The target was a serine/threonine kinase protein from Cyanophyceae.

Target sequence: MITLSLMNPAQGTSIRDWSFTEETVIRIGRAPDNEVVLLSSVVSRHHVELRRERAHWEIFSLGANGTFIDGEQVTDQAKLMDGATIRLAASGPIIQVKIDHP

Starting nanobody (VHH), with residues numbered sequentially along each chain: QVQLQESGGGLVQAGGSLRLSCAASGNISSIYATGWYRQAPGKEREFVAGIELGETHYADSVKGRFTISRDNAKNTVYLQMNSLKPEDTAVYYCAAFLLDAPPPYWGQGTQVTVSS

Predicted structure:
């Protein structure tokens, strides 16, 4: 199971959580066909794709304004660790990742 | 199931105003965002305005002219459209985005026609 939490940066608390148990691809972006839709204007229509590999998750940065994990920009793809913080664009939404293994 | 009912479309002269309504019913508790989209003939459906967790968002083409708002008591989202232009002519769709259902729910659309 993977849980994505939209964070309030001023308070450090979760505003909203999405939980996925069976999905192997999770798309994040402004377009309505994403699994997680974030309407901020700095977010690309198709900004981030999370893909489950056998034992881990990968994150693919597709957005024009970039994707940042724990403050470092993803150039292409990266392994997504439990507890990672994803920021869509340098000033955009913050998503905290929780990965639970059965 | 979520049901969305749009209303408020019609024919209006350029420079005029319309207010669209999107009333939500059914299992609405998981809705985290509501948006307005529009589709002109021969064009792709495009984002107009949205409310996501209390924050409002607008396409550049409508900023300063359109205002989105929500009445929580009526479970209704409104789009106030002012200073309408012929290029605003389209079918306007309401969409509700749910935490537990990847594809959004769509209304059936309401026609807005702005004559010059």
């Amino acid at each position: 199971m993977i849980t994505l939490s939209l964070m309030n940066p001023a308070q450090g608390t979760s505003i909203r959580d999405w939980s996925f148990t069976e999905e192997t691809v999770i798309r994040i972006g402004r377009a309505p066909d994403n699994e997680v839709v974030l309407l901020s204007s700095v977010v690309s229509r198709h900004h981030v794709e999370l893909r489950r590999e056998r034992a881990h998750w990968e994150i693919f940065s597709l957005g024009a304004n970039g994707t940042f994990i724990d403050g470092e920009q993803v150039t292409d793809q990266a392994k997504l660790m439990d507890g990672a913080t994803i920021r869509l664009a340098a000033s955009g939404p913050i998503i905290q990742v929780k990965i639970d293994h059965p | 199931q979520v049901q969305l009912q749009e209303s408020g479309g019609g024919l209006v002269q350029a420079g005029g105003s319309l207010r669209l309504s999107c009333a939500a019913s059914g299992n609405i508790s998981s809705i985290y965002a509501t948006g307005w989209y529009r589709q002109a003939p021969g064009k792709e459906r495009e984002f107009v305005a949205g409310i996501e967790l209390g924050e409002t968002h607008y396409a550049d083409s409508v900023k300063g002219r359109f205002t989105i708002s929500r009445d929580n008591a009526k479970n209704t989202v409104y789009l106030q459209m002012n200073s309408l232009k012929p290029e605003d002519t389209a079918v306007y769709y309401c969409a509700a985005f749910l935490l537990d259902a990847p594809p959004p729910y769509w209304g059936q659309g309401t026609q807005v026609t702005v004559s010059s």

All structures and binding outcomes here were predicted by computation, and none was measured in an experiment.

## Variant 1: P104D

Binder P104, in CDR3, only grazed target P32. In silico, the P104D variant's affinity fell far below that of the starting design, which remained the incumbent. No reliable complex emerged. So slight a contact hardly explained the loss, though a charge beside the target's nonpolar proline may have been costly.

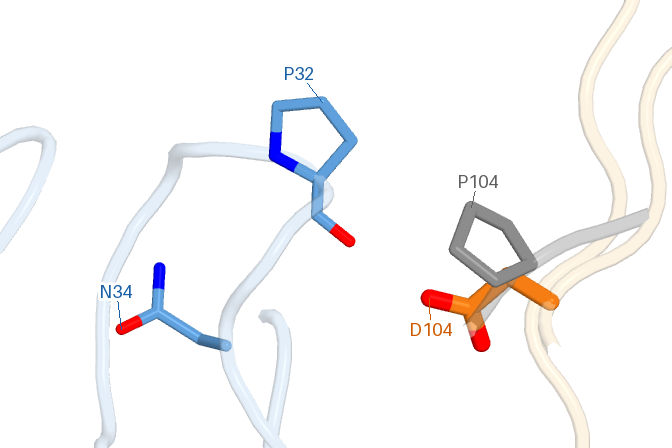
P104D overlaid on the earlier pose near target P32 and N34, with the old side chain gray, the new one orange and target residues blue. Throughout, dashed lines are the polar contacts of just the one model drawn; the description keeps to bonds found in a majority of the models.

## Variant 2: A101S+P103G

Neither A101 nor P103 in the binder's CDR3 touched the target consistently. Under A101S+P103G, the predicted interface became neither stronger nor weaker, and the pair was dropped. G103 brushed target P32, while binder P102 lost its contact with target E35, suggesting that this stretch of loop had some latitude.

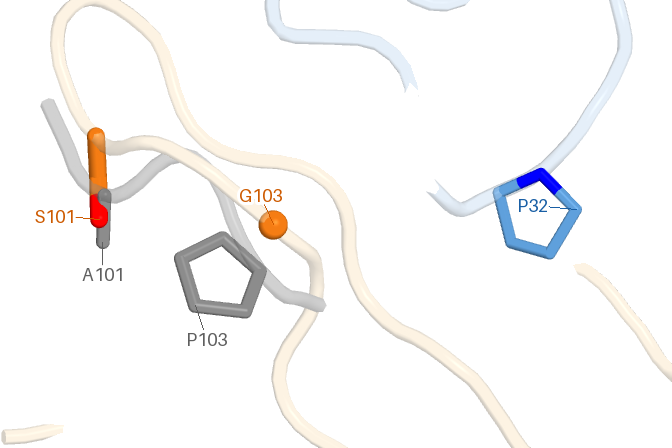
A101S+P103G with target P32.

## Variant 3: E52V

Binder E52, in CDR2, lay against target L38 and L39 and hydrogen-bonded to the L39 backbone. With E52V present, the binder's modelled hold loosened greatly, and no convincing pose remained. Valine might seem a natural partner for two leucines, but its side chain cannot hydrogen-bond, which probably mattered more.

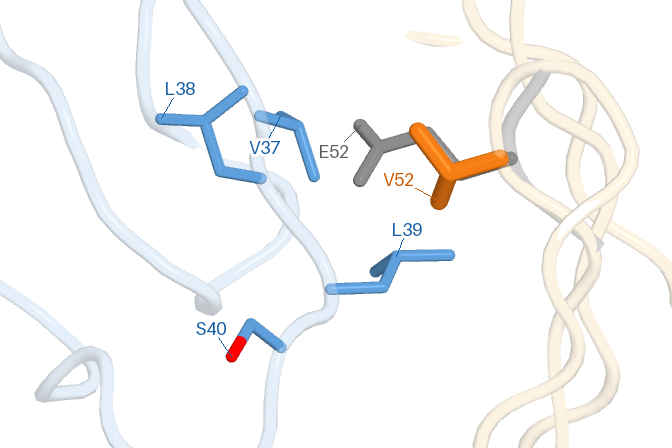
E52V overlaid on the earlier pose beside target V37, L38, L39 and S40.

## Variant 4: G50M

G50, in the binder's CDR2, made only marginal contact with target L39. The model suggested that G50M left affinity much lower than before. It could not place the binder with confidence, perhaps because methionine filled space that glycine had left open for the target's leucine.

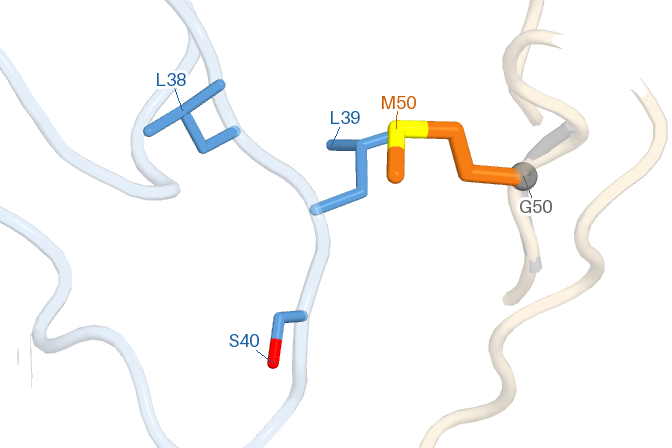
G50M overlaid on the earlier pose near target L38, L39 and S40.

## Variant 5: I51H

The next binder residue, I51, also just skimmed target L39. Computed affinity improved with I51H, and this variant became the incumbent. H51 had no consistent target contact, so the contacts did not explain the gain. An indirect effect on the shape of CDR2 was one possibility.

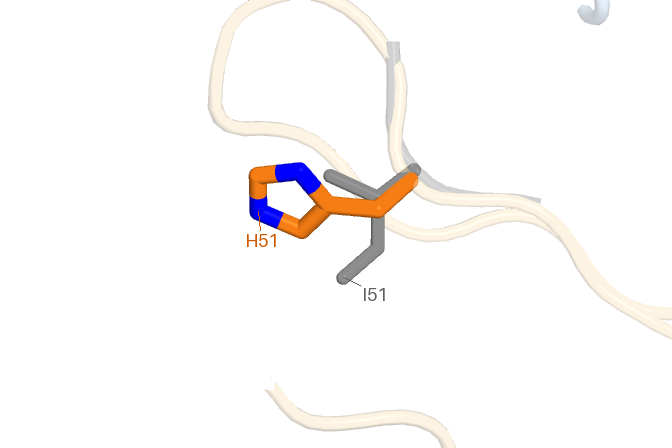
I51H, with no target residue close enough to be drawn.

## Variant 6: Y32L

Binder Y32, in CDR1, rested against target R16, W18 and V37 and hydrogen-bonded to the V37 backbone. Under Y32L, the predicted interface became far weaker, with no dependable pose. Leucine kept hydrophobic character but gave up both the aromatic ring and the hydroxyl, and either loss could have been responsible.

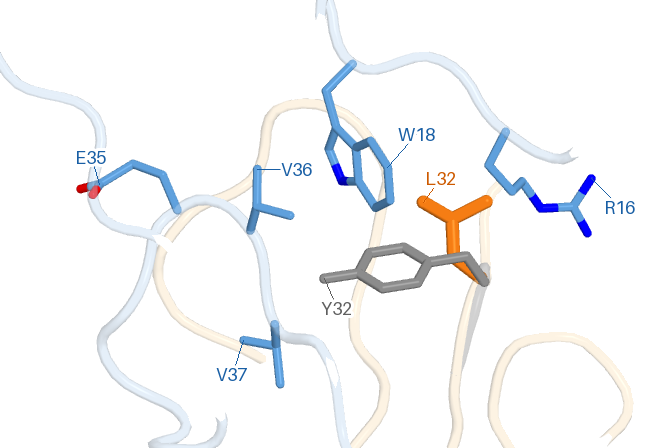
Y32L overlaid on the earlier pose among target R16, W18 and V37.

## Variant 7: L53F

L53, in the binder's CDR2, contacted target L6, I15 and R16. With L53F in place, the binder's expected hold stayed about the same, so the incumbent kept leucine. F53 retained all three contacts and also reached target W18. There was apparently room for a ring, but the added contact brought no clear benefit.

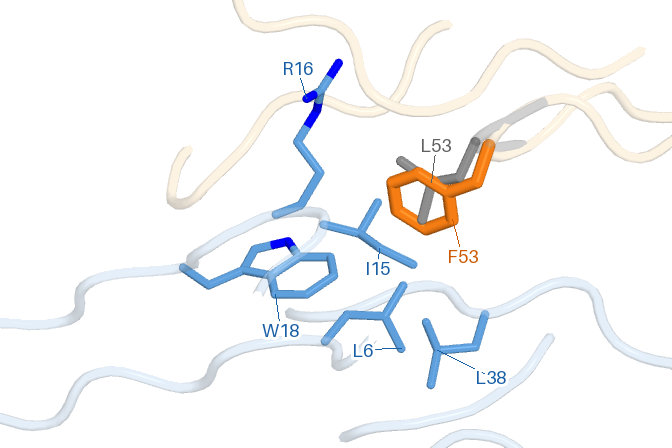
L53F against target L6, I15, R16 and W18.

## Variant 8: F97A

Binder F97, in CDR3, packed against target P32 and V37. The model put affinity with F97A far below the incumbent's and gave no trustworthy complex. Cutting the ring back to a methyl group probably removed the nonpolar surface that covered these two target residues.

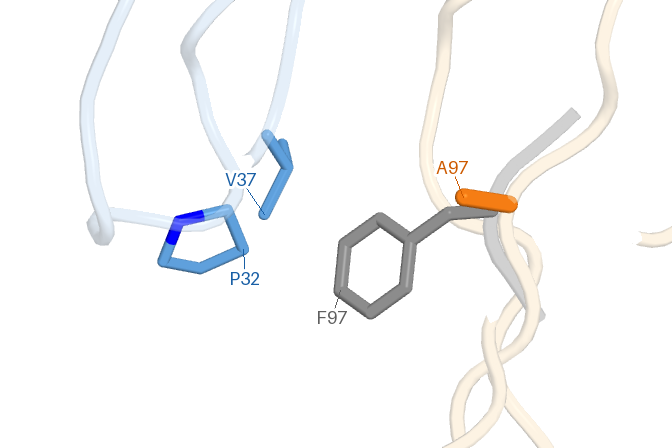
F97A overlaid on the earlier pose next to target P32 and V37.

## Variant 9: H57V

In the incumbent, CDR2 residue H57 leaned on target L39. In silico, the H57V variant's affinity declined sharply, and its placement was uncertain. The short, branched valine may have fitted poorly. It also could not form the hydrogen bond to the target's L39 backbone that histidine had made in the starting design.

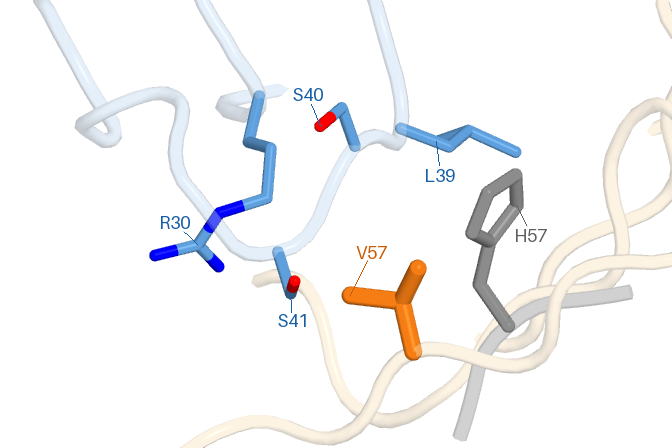
H57V near target R30, L39, S40 and S41.

## Variant 10: Y32V

Y32V replaced the binder tyrosine that touched target R16 and W18 and bonded to the V37 backbone. The modelled interface became much weaker, and no credible pose was found. Valine, even shorter than leucine, was unlikely to span those residues and had no polar group to offer.

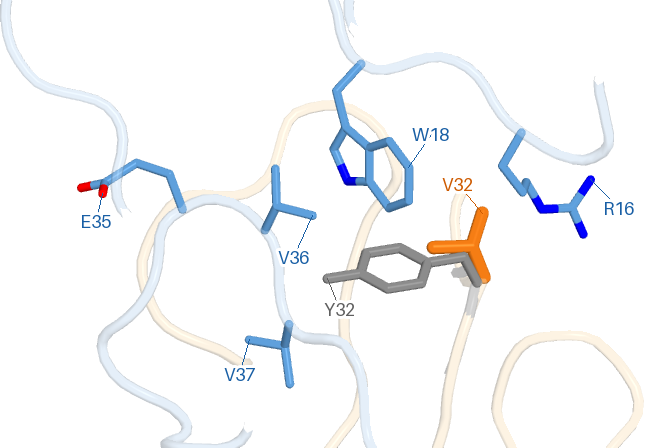
Y32V overlaid on the earlier pose facing target R16, W18 and V37.

## Variant 11: Y32F

Y32F kept the binder ring that lay against target R16, W18 and V37, removing only its hydroxyl. With this replacement, the predicted hold loosened drastically and the binder had no well-defined position. This was the most informative change at the site, since it pointed to the hydroxyl's bond with the target's V37 backbone as the feature missing from phenylalanine, leucine and valine alike.

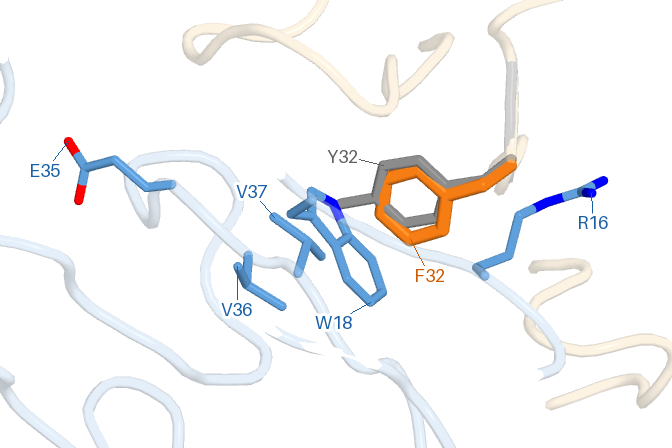
Y32F overlaid on the earlier pose beside target R16, W18 and V37.

## Variant 12: L53F+L99V

Binder L53 touched target L6, I15 and R16, while L99 in CDR3 touched target R16 and W18. The model suggested that L53F+L99V left affinity about where it was, and neither replacement was kept. F53 again added target W18, and V99 retained both of leucine's partners. The largely preserved packing was consistent with the lack of change.

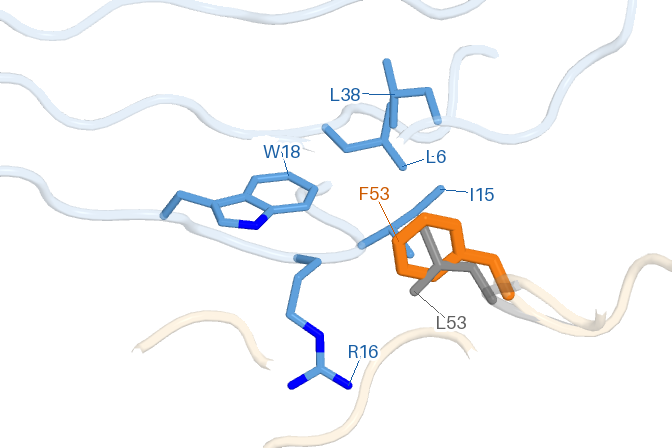
The L53F replacement of this pair, with target L6, I15, R16 and W18.

## Variant 13: E52W+F97Y

This pair altered binder E52, which contacted target L38 and bonded to the L39 backbone, and binder F97, which covered target P32 and V37. Computed affinity for E52W+F97Y dropped far below the incumbent's, without a reliable pose. Tryptophan may have been too bulky, or the new tyrosine hydroxyl ill-suited to a nonpolar patch, but the two effects could not be separated.

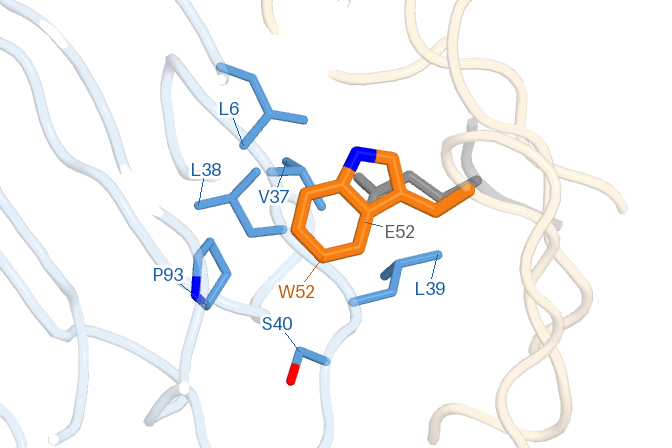
The E52W replacement overlaid on the earlier pose near target L6, L38, L39 and P93.

## Variant 14: E52G+P104W

E52G removed the binder side chain that met target L38 and L39, and P104W enlarged a residue that now sat against target P32. Under E52G+P104W, the predicted interface became far weaker, and no bound arrangement could be trusted. Losing glutamate's hydrogen bond might have sufficed, so little could be concluded about tryptophan at 104.

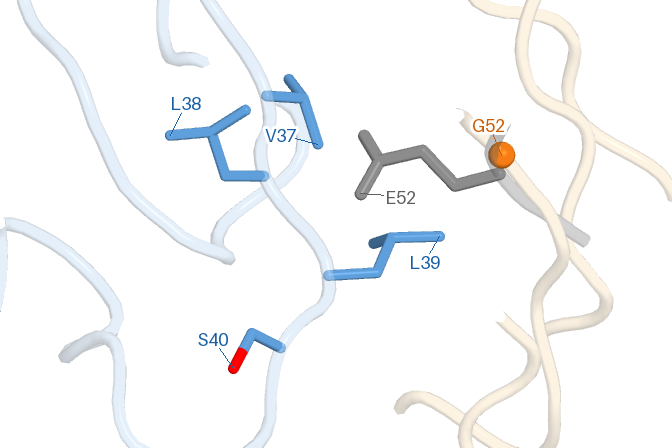
The E52G replacement overlaid on the earlier pose by target V37, L38, L39 and S40.

## Variant 15: E52I

E52I put a branched hydrocarbon where the binder's glutamate had packed against target L38 and L39 and bonded to the backbone. With it present, the expected hold loosened severely, and the pose was again doubtful. Isoleucine offered more packing surface than valine yet also fared badly, supporting the inference that this site needed its polar interaction.

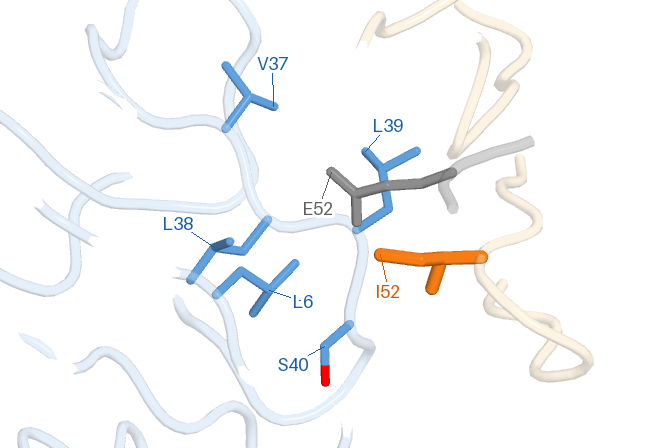
E52I beside target L6, V37, L38, L39 and S40.

## Variant 16: L99V+P104S

In the binder's CDR3, L99 lay against target R16 and W18, and P104 against target P32. The model suggested that L99V+P104S left affinity much higher than before, and both replacements joined I51H in the incumbent.

V99 touched target D17 as well as R16 and W18, while S104 only grazed target P32. Binder Y32 stopped packing against target V37 but kept its hydrogen bond, and binder L53 lost target L6. A shorter side chain at 99 and a freer backbone at 104 may have let the loop settle differently. L99V had shown no benefit alongside L53F, but neither replacement was tested alone, so the credit belonged to the pair.

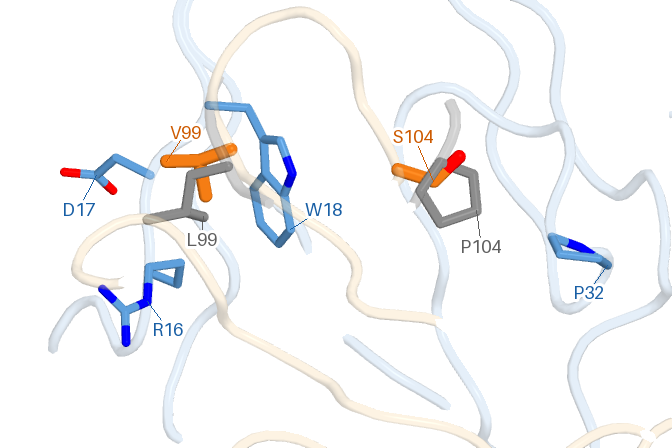
L99V+P104S with target R16, D17, W18 and P32.

## Variant 17: S104V

The binder's new S104 made only glancing contact with target P32. In silico, the S104V variant's affinity declined steeply relative to the incumbent, so serine stayed. V104 touched that proline just as lightly. Elsewhere, binder L53 regained target L6, but binder H57 lost its hydrogen bond to the target's L39 backbone. Branching at 104 may have shifted the loop, and with it the seating of the whole binder.

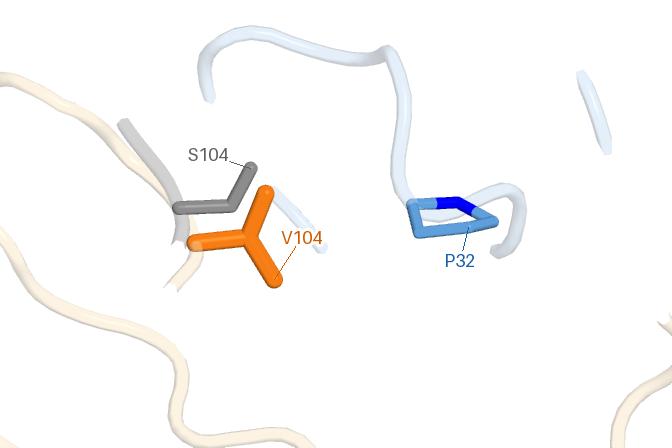
S104V next to target P32.

## Variant 18: Y32L

Binder Y32 now packed against only target R16 and W18, while still bonding to the V37 backbone. Under Y32L, the modelled interface again became far weaker and yielded no convincing complex. The changes in CDR3 had apparently not relieved the dependence on tyrosine.

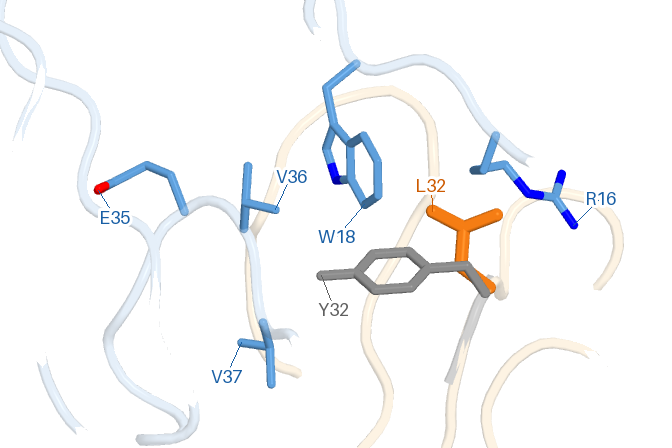
Y32L overlaid on the incumbent's pose near target R16, W18 and V37.

## Variant 19: L53F

In this incumbent, binder L53 touched target I15 and R16 but no longer L6. With L53F present, the predicted hold tightened, and the replacement was kept. F53 restored the contact with target L6, and the backbones of binder S29 and S30 in CDR1 gained hydrogen bonds to target R16. The same replacement had made little difference while leucine could still reach L6, so the larger ring probably paid off only once there was a gap to bridge.

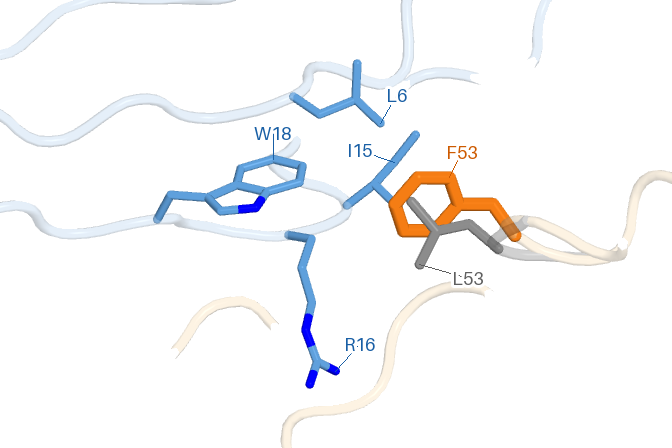
L53F among target L6, I15, R16 and W18.

## The resulting design

The best design was I51H+L53F+L99V+P104S. It was predicted to bind far better than the starting nanobody, and its interface was modelled with confidence.

Final sequence: QVQLQESGGGLVQAGGSLRLSCAASGNISSIYATGWYRQAPGKEREFVAGHEFGETHYADSVKGRFTISRDNAKNTVYLQMNSLKPEDTAVYYCAAFLVDAPPSYWGQGTQVTVSS

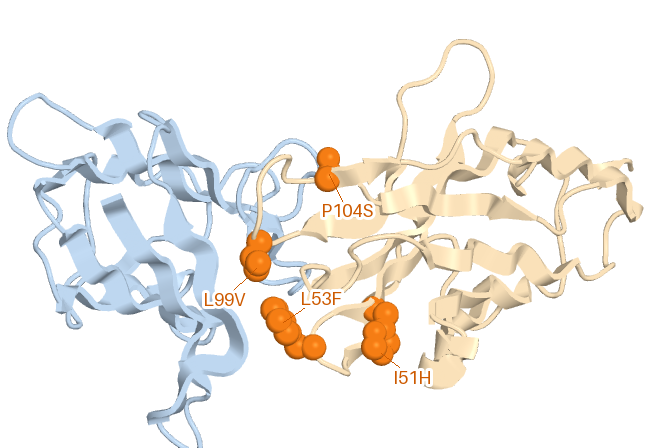
The whole final complex, with the target pale blue, the binder pale orange and the side chains that differ from the start as orange spheres.

The predictions favored a binder that hydrogen-bonded to the target's backbone and surrounded those bonds with nonpolar packing. That meant tyrosine at binder position 32, hydroxyl included, for target V37, and glutamate at 52 and histidine at 57 for target L39. For packing, they favored phenylalanine at 97 over target P32 and V37. Binder framework residues Y37 and W106 also met target P32, and binder F47 met target L39, although these three were never varied.

Around that core, the predictions favored histidine at binder position 51, for no reason visible in the contacts. They also favored a compact valine at 99, against target R16, D17 and W18, paired with a small, uncharged serine at 104. With that pair present, phenylalanine was preferred at 53, against target L6, I15 and R16.

The changes to avoid, according to the model, were trading the binder's polar groups at 32, 52 or 57 for purely hydrophobic side chains, stripping the ring from 97, crowding position 50 with methionine, and putting aspartate or valine at 104.